# Nanobody substitutions against regulator of G-protein signalling 3

Target, regulator of G-protein signalling 3 isoform 1: SMRYRQITIPRGKDGFGFTICCDSPVRVQAVDSGGPAERAGLQQLDTVLQLNERPVEHWKCVELAHEIRSCPSEIILLVWRMVPQVKPGPD

Starting nanobody, numbered sequentially like the target: QVQLVESGGGSVQAGGSLRLSCAASGNTSILAVVGWFRQGPGKEREGVASISTFTGITYYTDSVKGRFTISQDNAKNTIYLQMNSLKPEDTAMYFCAGIDRTSRYEDEERLFGYWGRGTQVTVSS

Structure prediction before any mutation:
């Protein structure tokens, strides 16, 4: 597994239900509980490589956020997912 | 359509180096990501390293970080995997694979829609 996934997120009433942070490339900062992104399988810290078949790895986070908000019905994200390395350990 | 052809495999002693090549031909502009997978004897196929073809950003599985380097030569439509400090555990058939930029699949296995036939790497102790 190379941890690539493609996630199709329908637009909800309050948008797609996630926020991004300004890493390079941009990463998912948070996923709203019960929102469209969560239901579609997007996860915190996913690195965003492509939006709607367009490479966005080089985009600034403001540009990417604006483009996402302007999409009228759904978005398709190609992401790379770092495996969560933190396990609950016994204290 | 895209064709991927691996080369550079062979036998080497532990601690040695090999360089694998993946030559792409056809409509190569549709490749969003090119990566290397490997399958060892009696094991499931696993991802090794990948590179985004647009910006050249690379990703590596933990077991090869610091030892393997993936790179691309756009003039030759070729992706390389430099493998240093090889271990017997690296013995496997190595496959080059690519993600179609226009794919509608969601799972990684189907996202990688183009595959080479593989090249064998054998590392003896």
């Amino acid at each position: 597994s190379m941890r690539y996934r493609q996630i199709t997120i329908p637009r909800g009433k309050d948008g797609f239900g996630f926020t991004i942070c300004c890493d390079s490339p941009v990463r998912v900062q948070a996923v709203d509980s019960g929102g469209p992104a969560e239901r579609a399988g997007l996860q915190q810290l996913d690195t965003v490589l492509q939006l709607n078949e367009r490479p966005v790895e080089h985009w600034k986070c403001v540009e990417l956020a604006h483009e996402i908000r302007s999409c009228p019905s759904e978005i398709i994200l190609l992401v790379w997912r770092m495996v969560p390395q933190v396990k609950p350990g016994p204290d | 359509q895209v064709q991927l052809v691996e080369s550079g495999g062979g036998s080497v002693q532990a601690g040695g180096s090999l360089r694998l090549s993946c030559a792409a031909s056809g409509n190569t502009s549709i490749l969003a990501v090119v990566g290397w997978f490997r399958q060892g004897p009696g094991k499931e196929r696993e991802g090794v390293a990948s590179i985004s073809t647009f910006t050249g950003i690379t990703y590596y599985t933990d077991s090869v970080k610091g030892r393997f380097t993936i790179s691309q030569d756009n003039a030759k439509n070729t992706i390389y995997l430099q493998m240093n400090s090889l271990k017997p555990e690296d013995t496997a058939m190595y496959f080059c694979a690519g993600i179609d930029r226009t794919s509608r699949y969601e799972d990684e296995e189907r996202l990688f829609g183009y595959w080479g036939r593989g090249t064998q790497v054998t590392v003896s102790s």

All structures and binding effects described here were predicted by computation, not measured in experiments.

## S50K and T55N

In the starting design, the initial template, CDR2 residue Ser50 lay against target Met2 and Tyr4 and hydrogen-bonded to Tyr4. Thr55 touched and hydrogen-bonded to target Glu57. The variant was predicted to bind far worse and had no reliable pose. A long, charged lysine may not have fitted where serine sat.

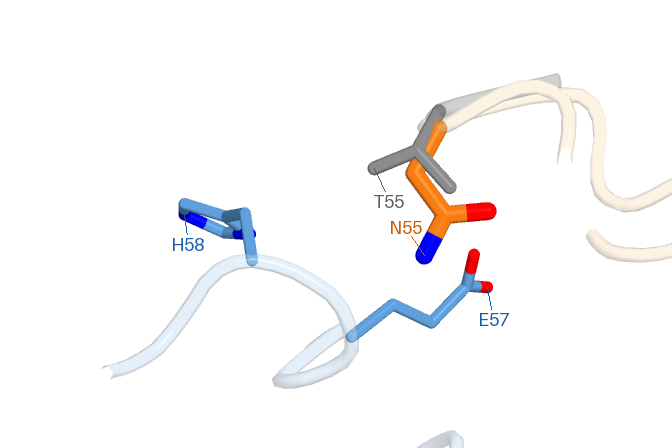
T55N overlaid on the template's pose near target Glu57 and His58, with the old side chain gray, the new one orange and target residues blue. Dashes in these pictures mark polar contacts in a single prediction; the text goes by what most predictions agree on, which may be fewer bonds.

## S50K and F54L

Here the same lysine accompanied a substitution at CDR2 Phe54, which rested on target Pro55 and His58. Predicted affinity decreased sharply, and the binder could not be placed with confidence. The shared S50K became the likelier culprit, although it was never tested alone.

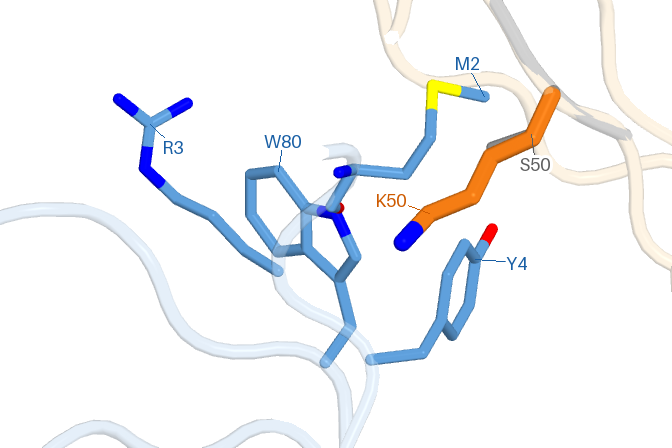
S50K overlaid on the template's pose near target Met2, Arg3, Tyr4 and Trp80.

## Y59L and E106L

Tyr59 in CDR2 contacted target Trp80, while Glu106 in CDR3 touched target Gln6 and formed a backbone-to-backbone hydrogen bond with it. With leucine at both positions, the nanobody was predicted to bind much worse. No dependable pose emerged. Leucine retains the backbone groups, so lost aromatic contact or a disturbed loop seemed plausible causes.

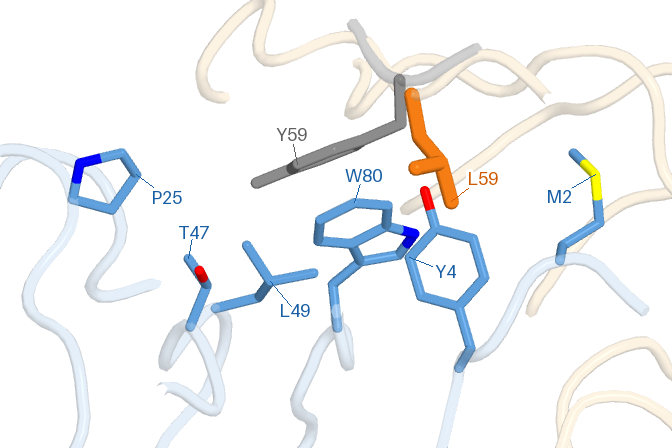
Y59L overlaid on the template's pose near target Tyr4, Leu49 and Trp80.

## S103Q and E108D

In CDR3, the backbone of Ser103 hydrogen-bonded to target Gln6. Glu108 lay against target Ser1, Met2 and Tyr4, hydrogen-bonding to Ser1 and the backbone of Met2, Arg3 and Tyr4. A large decrease in predicted affinity followed. The pose was too uncertain to separate the effects of enlarging one side chain and shortening the other.

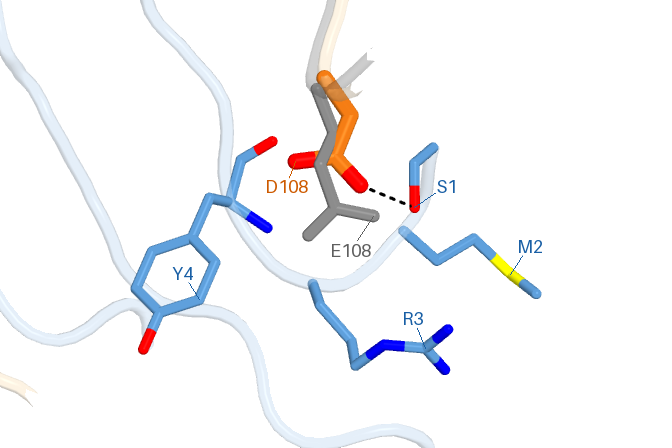
E108D beside target Ser1, Met2, Arg3 and Tyr4.

## T102R and E108W

Thr102 in CDR3 touched target Glu53, and Glu108 held the target's N-terminal residues. This pair was predicted to bind far worse, with no credible docking arrangement. Tryptophan cannot accept hydrogen bonds as a carboxylate does, which may have outweighed any attraction between the new arginine and Glu53.

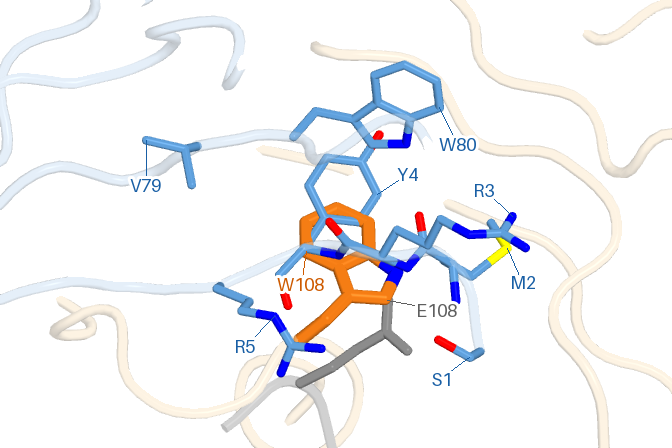
E108W overlaid on the template's pose near target Ser1 through Arg5, Val79 and Trp80.

## S50W and I57S

Ser50 sat against target Met2 and Tyr4, while Ile57, also in CDR2, made a nonpolar contact with target Pro25. Predicted affinity fell steeply, and the pose was unresolved. Like lysine, tryptophan may have crowded position 50, though removing isoleucine's hydrophobic surface could also have mattered.

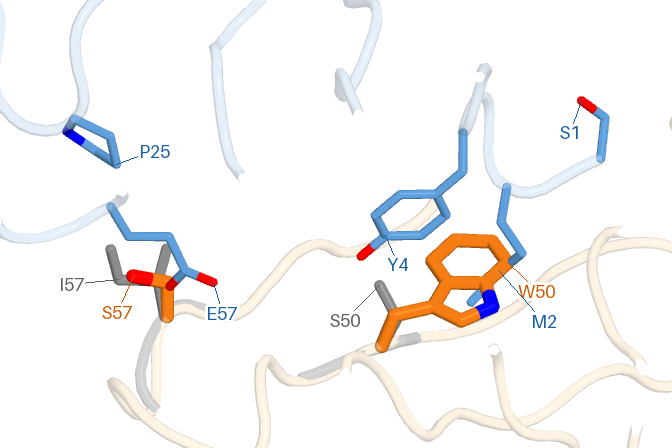
S50W and I57S overlaid on the template's pose near target Met2, Tyr4, Pro25 and Glu57.

## V34M and R101F

Val34 in CDR1 had no consistent target contact. Arg101 in CDR3 hydrogen-bonded to target Gln50 through both backbone and side chain. The variant was predicted to bind much worse and lacked a trustworthy pose. Phenylalanine could not supply the side-chain bond, while methionine might have disturbed the nanobody's own packing.

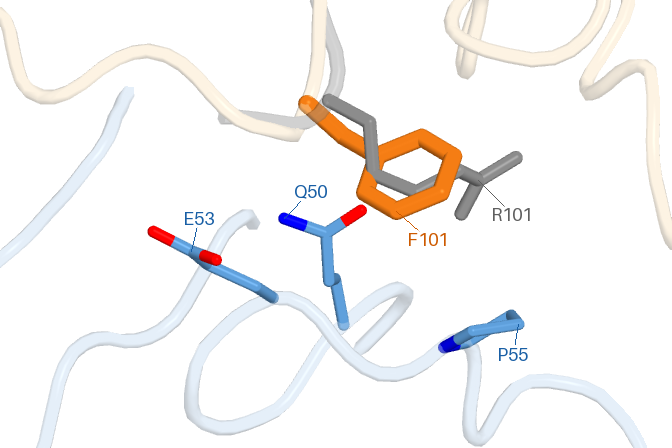
R101F overlaid on the template's pose near target Gln50, Glu53 and Pro55.

## G35Y and R101H

Gly35 in CDR1 only grazed target Met2, whereas Arg101 bonded to target Gln50. Predicted affinity decreased greatly, leaving no well-defined complex. Histidine can form hydrogen bonds but lacks arginine's reach, and a tyrosine ring may have found no room at a glycine site.

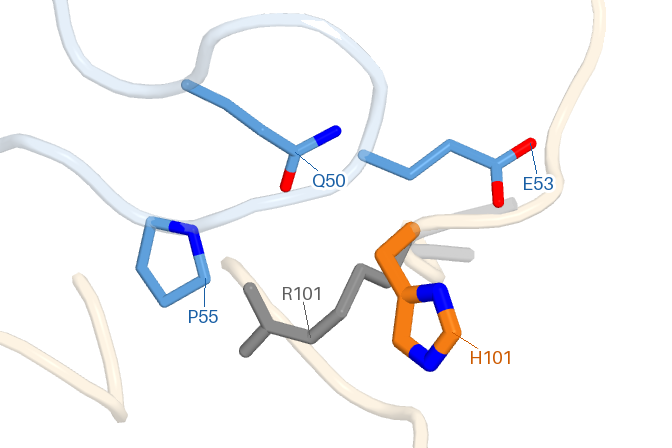
R101H overlaid on the template's pose near target Gln50, Glu53 and Pro55.

## Y59L and E106Y

These substitutions revisited Tyr59, on target Trp80, and Glu106, paired with target Gln6. The result was predicted to bind far worse, and it docked differently. Leu59 brushed target His66 and Ser70. Tyr106 formed a backbone-to-backbone bond with target Ile20 and touched Ile20, Cys22, Cys61, Val62 and Ala65. This largely hydrophobic patch apparently did not compensate for the original site.

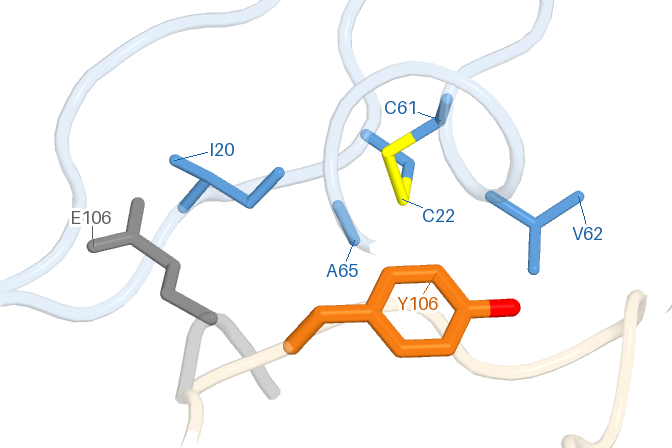
E106Y beside target Ile20, Cys22, Cys61, Val62 and Ala65, with the old binder overlaid on the new pose.

## S29N and E108D

Ser29 in CDR1 made no stable target contact, while Glu108 engaged target Ser1 through Tyr4. Predicted affinity dropped markedly.

Asn29 also stayed clear of the target. Asp108 touched Met2, bonded to the backbone of Met2, Arg3 and Tyr4, and formed a salt bridge with target Arg5. Binder Tyr59 gained contact with Leu49, and binder Asp107 with Arg5. However, target Gln6 lost its bond to Tyr105 and its packing against Glu106, which may have cost more than the gains returned.

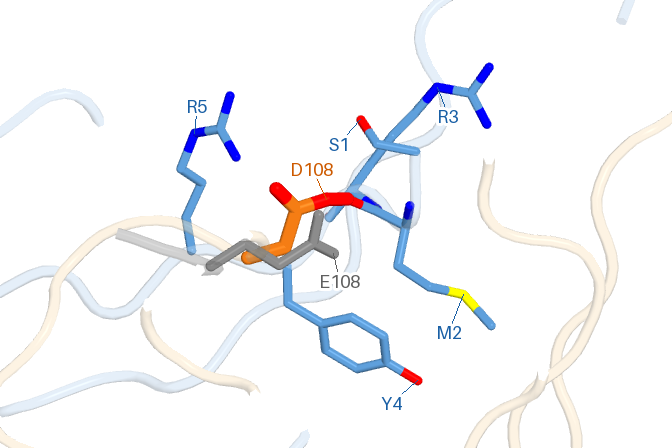
E108D beside target Ser1 through Arg5.

## R101W and E106L

Arg101 bonded to target Gln50, and Glu106 to target Gln6. With both replaced, the nanobody was predicted to bind much worse and could not be positioned reliably. Exchanging charged side chains for hydrophobic ones probably suited these polar partners poorly.

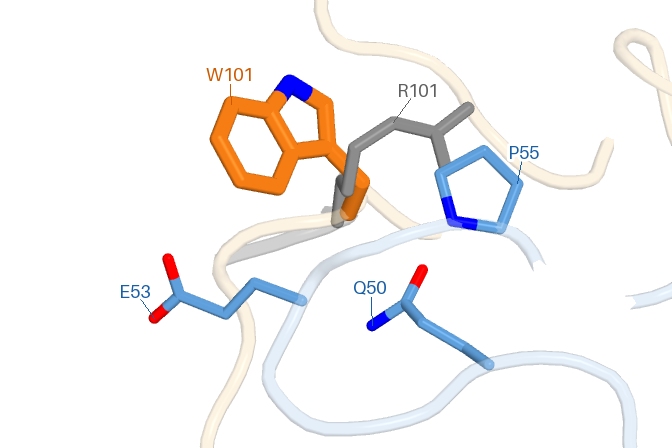
R101W overlaid on the template's pose near target Gln50, Glu53 and Pro55.

## F54A and Y105E

Phe54 covered target Pro55 and His58, and Tyr105 in CDR3 bonded through its backbone to target Gln6. Predicted affinity increased, and this variant became the template.

Ala54 touched only Pro55, and Glu105 retained the backbone bond. Neither aromatic ring seemed essential, but the contacts did not explain the gain or show which substitution produced it.

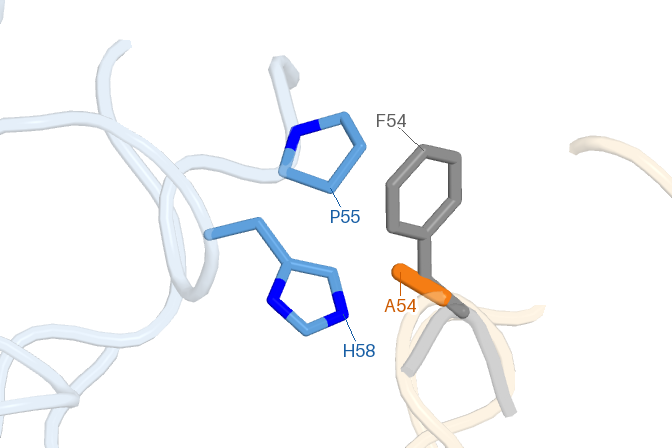
F54A beside target Pro55 and His58.

## S52T and E108D

Ser52 in CDR2 hydrogen-bonded to target Glu57. In this template, Glu108 lay along target Ser1 through Tyr4 and bonded to the backbone of Met2, Arg3 and Tyr4. The variant was predicted to bind far better and became the template, carrying F54A and Y105E forward.

Thr52 kept the Glu57 bond and added contact with target Leu49, plausibly through its extra methyl group. Glu57 also gained a bond to the backbone of binder Thr55 and contact with Ile57. Asp108 kept only Ser1 contact and the Met2 backbone bond, while Arg101 lost packing on target Glu53 and Glu106 lost packing on Gln6. Since E108D had appeared in two poorer variants, a better-seated CDR2 was the likelier explanation, though neither substitution was isolated.

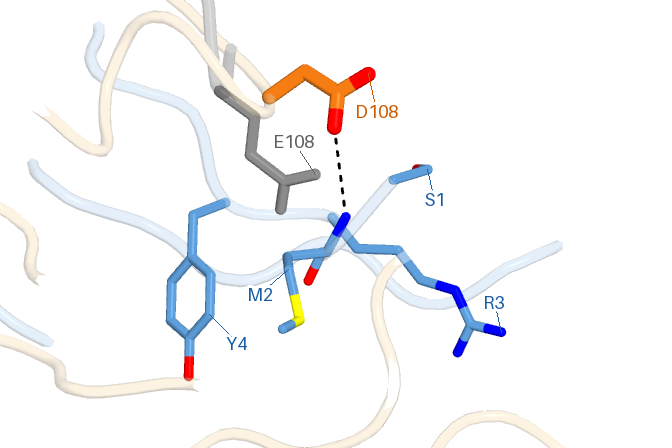
E108D beside target Ser1, Met2, Arg3 and Tyr4.

## S103Q and E106K

Ser103 and Glu106 both used their backbones to bond to target Gln6. Relative to the updated template, predicted affinity decreased sharply. Gln103 kept its bond, but Lys106 lost the backbone pairing and only skimmed Arg5 and Gln6. Reversing the charge near target Arg5 may have displaced the loop, although S103Q had also appeared in an earlier poor variant.

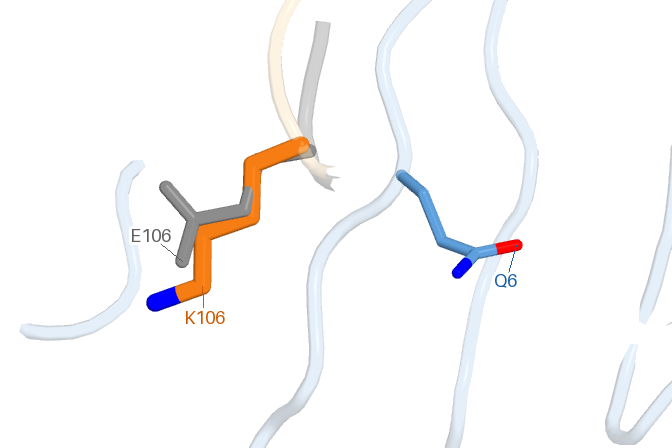
E106K beside target Gln6.

## V33G and Y59W

Val33 in CDR1 touched target Tyr4, and Tyr59 now contacted both Tyr4 and Trp80. This combination was predicted to bind far worse. Gly33 made no lasting contact, and Trp59 lay instead on Ser1, Met2 and Arg3. Binder Arg101 gained contact with Pro55 and Arg104 a salt bridge with Glu53, but Ser50 lost Met2 and Ala54 lost Pro55. Weakened packing around target Tyr4 probably shifted the interface.

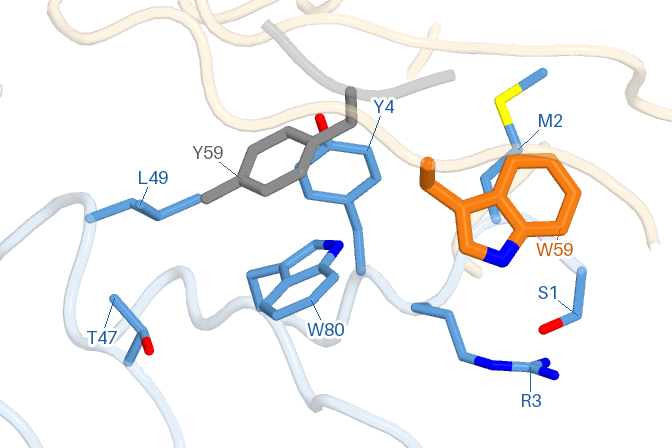
Y59W near target Ser1 through Tyr4 and Trp80.

## A54F and Y59M

Ala54 rested on target Pro55, and Tyr59 on target Tyr4 and Trp80. The variant was predicted to bind worse. The restored Phe54 reached His58 again, but binder Thr55 lost its own contact there. Met59 kept Trp80 and lost Tyr4. Either the bulk at 54 or the missing ring at 59 could have been responsible.

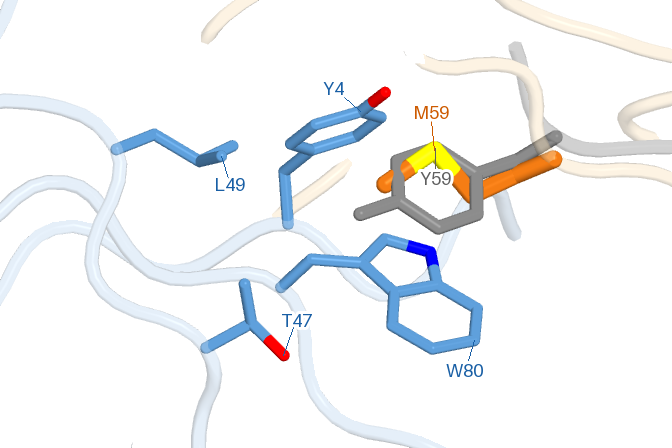
Y59M near target Tyr4, Thr47, Leu49 and Trp80.

## R101Q and L111I

Arg101 bonded to target Gln50, while Leu111 in CDR3 spanned target Tyr4, Arg5 and Gln6. Predicted affinity decreased substantially. Gln101 made only glancing contact with Gln6, Gln50 and Glu53, and Ile111 no longer reached Tyr4. Binder Glu105 lost its Gln6 bond, and Asp108 lost both Ser1 and Met2. Shorter reach at 101 and altered branching at 111 may together have loosened CDR3.

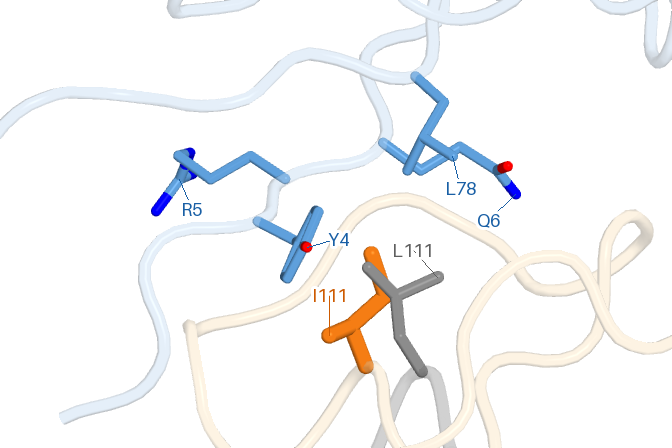
L111I near target Tyr4, Arg5, Gln6 and Leu78.

## I99A and D108G

Ile99 in CDR3 pressed against target Tyr4, while Asp108 touched target Ser1 and bonded to the Met2 backbone. The trimmed variant was predicted to bind far worse and gave no convincing pose. It probably sacrificed both hydrophobic cover for Tyr4 and a polar anchor at the N-terminus.

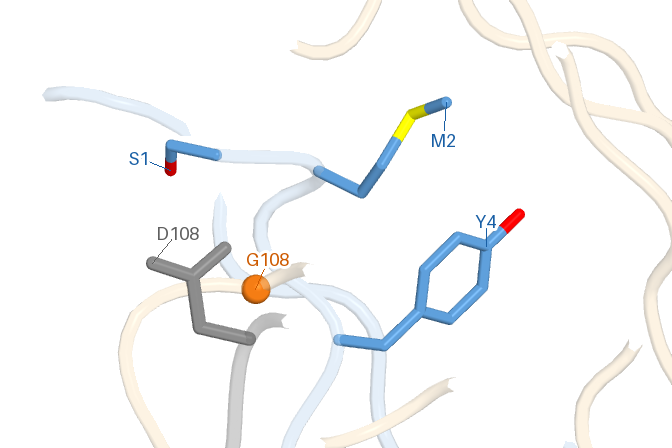
D108G overlaid on the template's pose near target Ser1, Met2 and Tyr4.

## The resulting design

The best design carried S52T, F54A, Y105E and E108D. It had a confidently modelled interface and was predicted to bind far better than the start.

Its sequence: QVQLVESGGGSVQAGGSLRLSCAASGNTSILAVVGWFRQGPGKEREGVASITTATGITYYTDSVKGRFTISQDNAKNTIYLQMNSLKPEDTAMYFCAGIDRTSREEDDERLFGYWGRGTQVTVSS

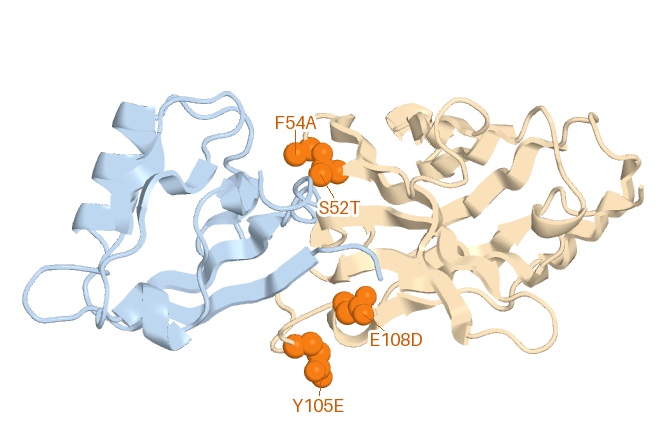
The whole final complex, with the target pale blue, the binder pale orange and side chains that differ from the start as orange spheres.

## What this target wants from a binder

Because substitutions came in pairs, preferences at single positions remained inferences. The predictions favored enclosing target Tyr4 with hydrophobic and aromatic side chains: binder Val33, Tyr59, Ile99, Leu111 and Phe112. Tyr59 also covered Trp80, and Phe37 and Phe112 met Met2. Small Ser50 supplied a hydrogen bond to Tyr4.

On the polar side, they favored an acidic residue at 108 for the target's N-terminus, arginine at 101 for Gln50, and a CDR3 shape that presented the backbones of 103, 105 and 106 to Gln6, with glutamate retained at 106. In CDR2, the preferred arrangement had threonines at 52 and 55 bonding to target Glu57, alanine at 54 beside Pro55, and isoleucine at 57 on Pro25.

The predictions disfavored variants that put bulk at 50, replaced Tyr59, Arg101 or Glu106, removed the acid at 108, or trimmed the side chains around target Tyr4. New salt bridges did not rescue variants that gave up established contacts.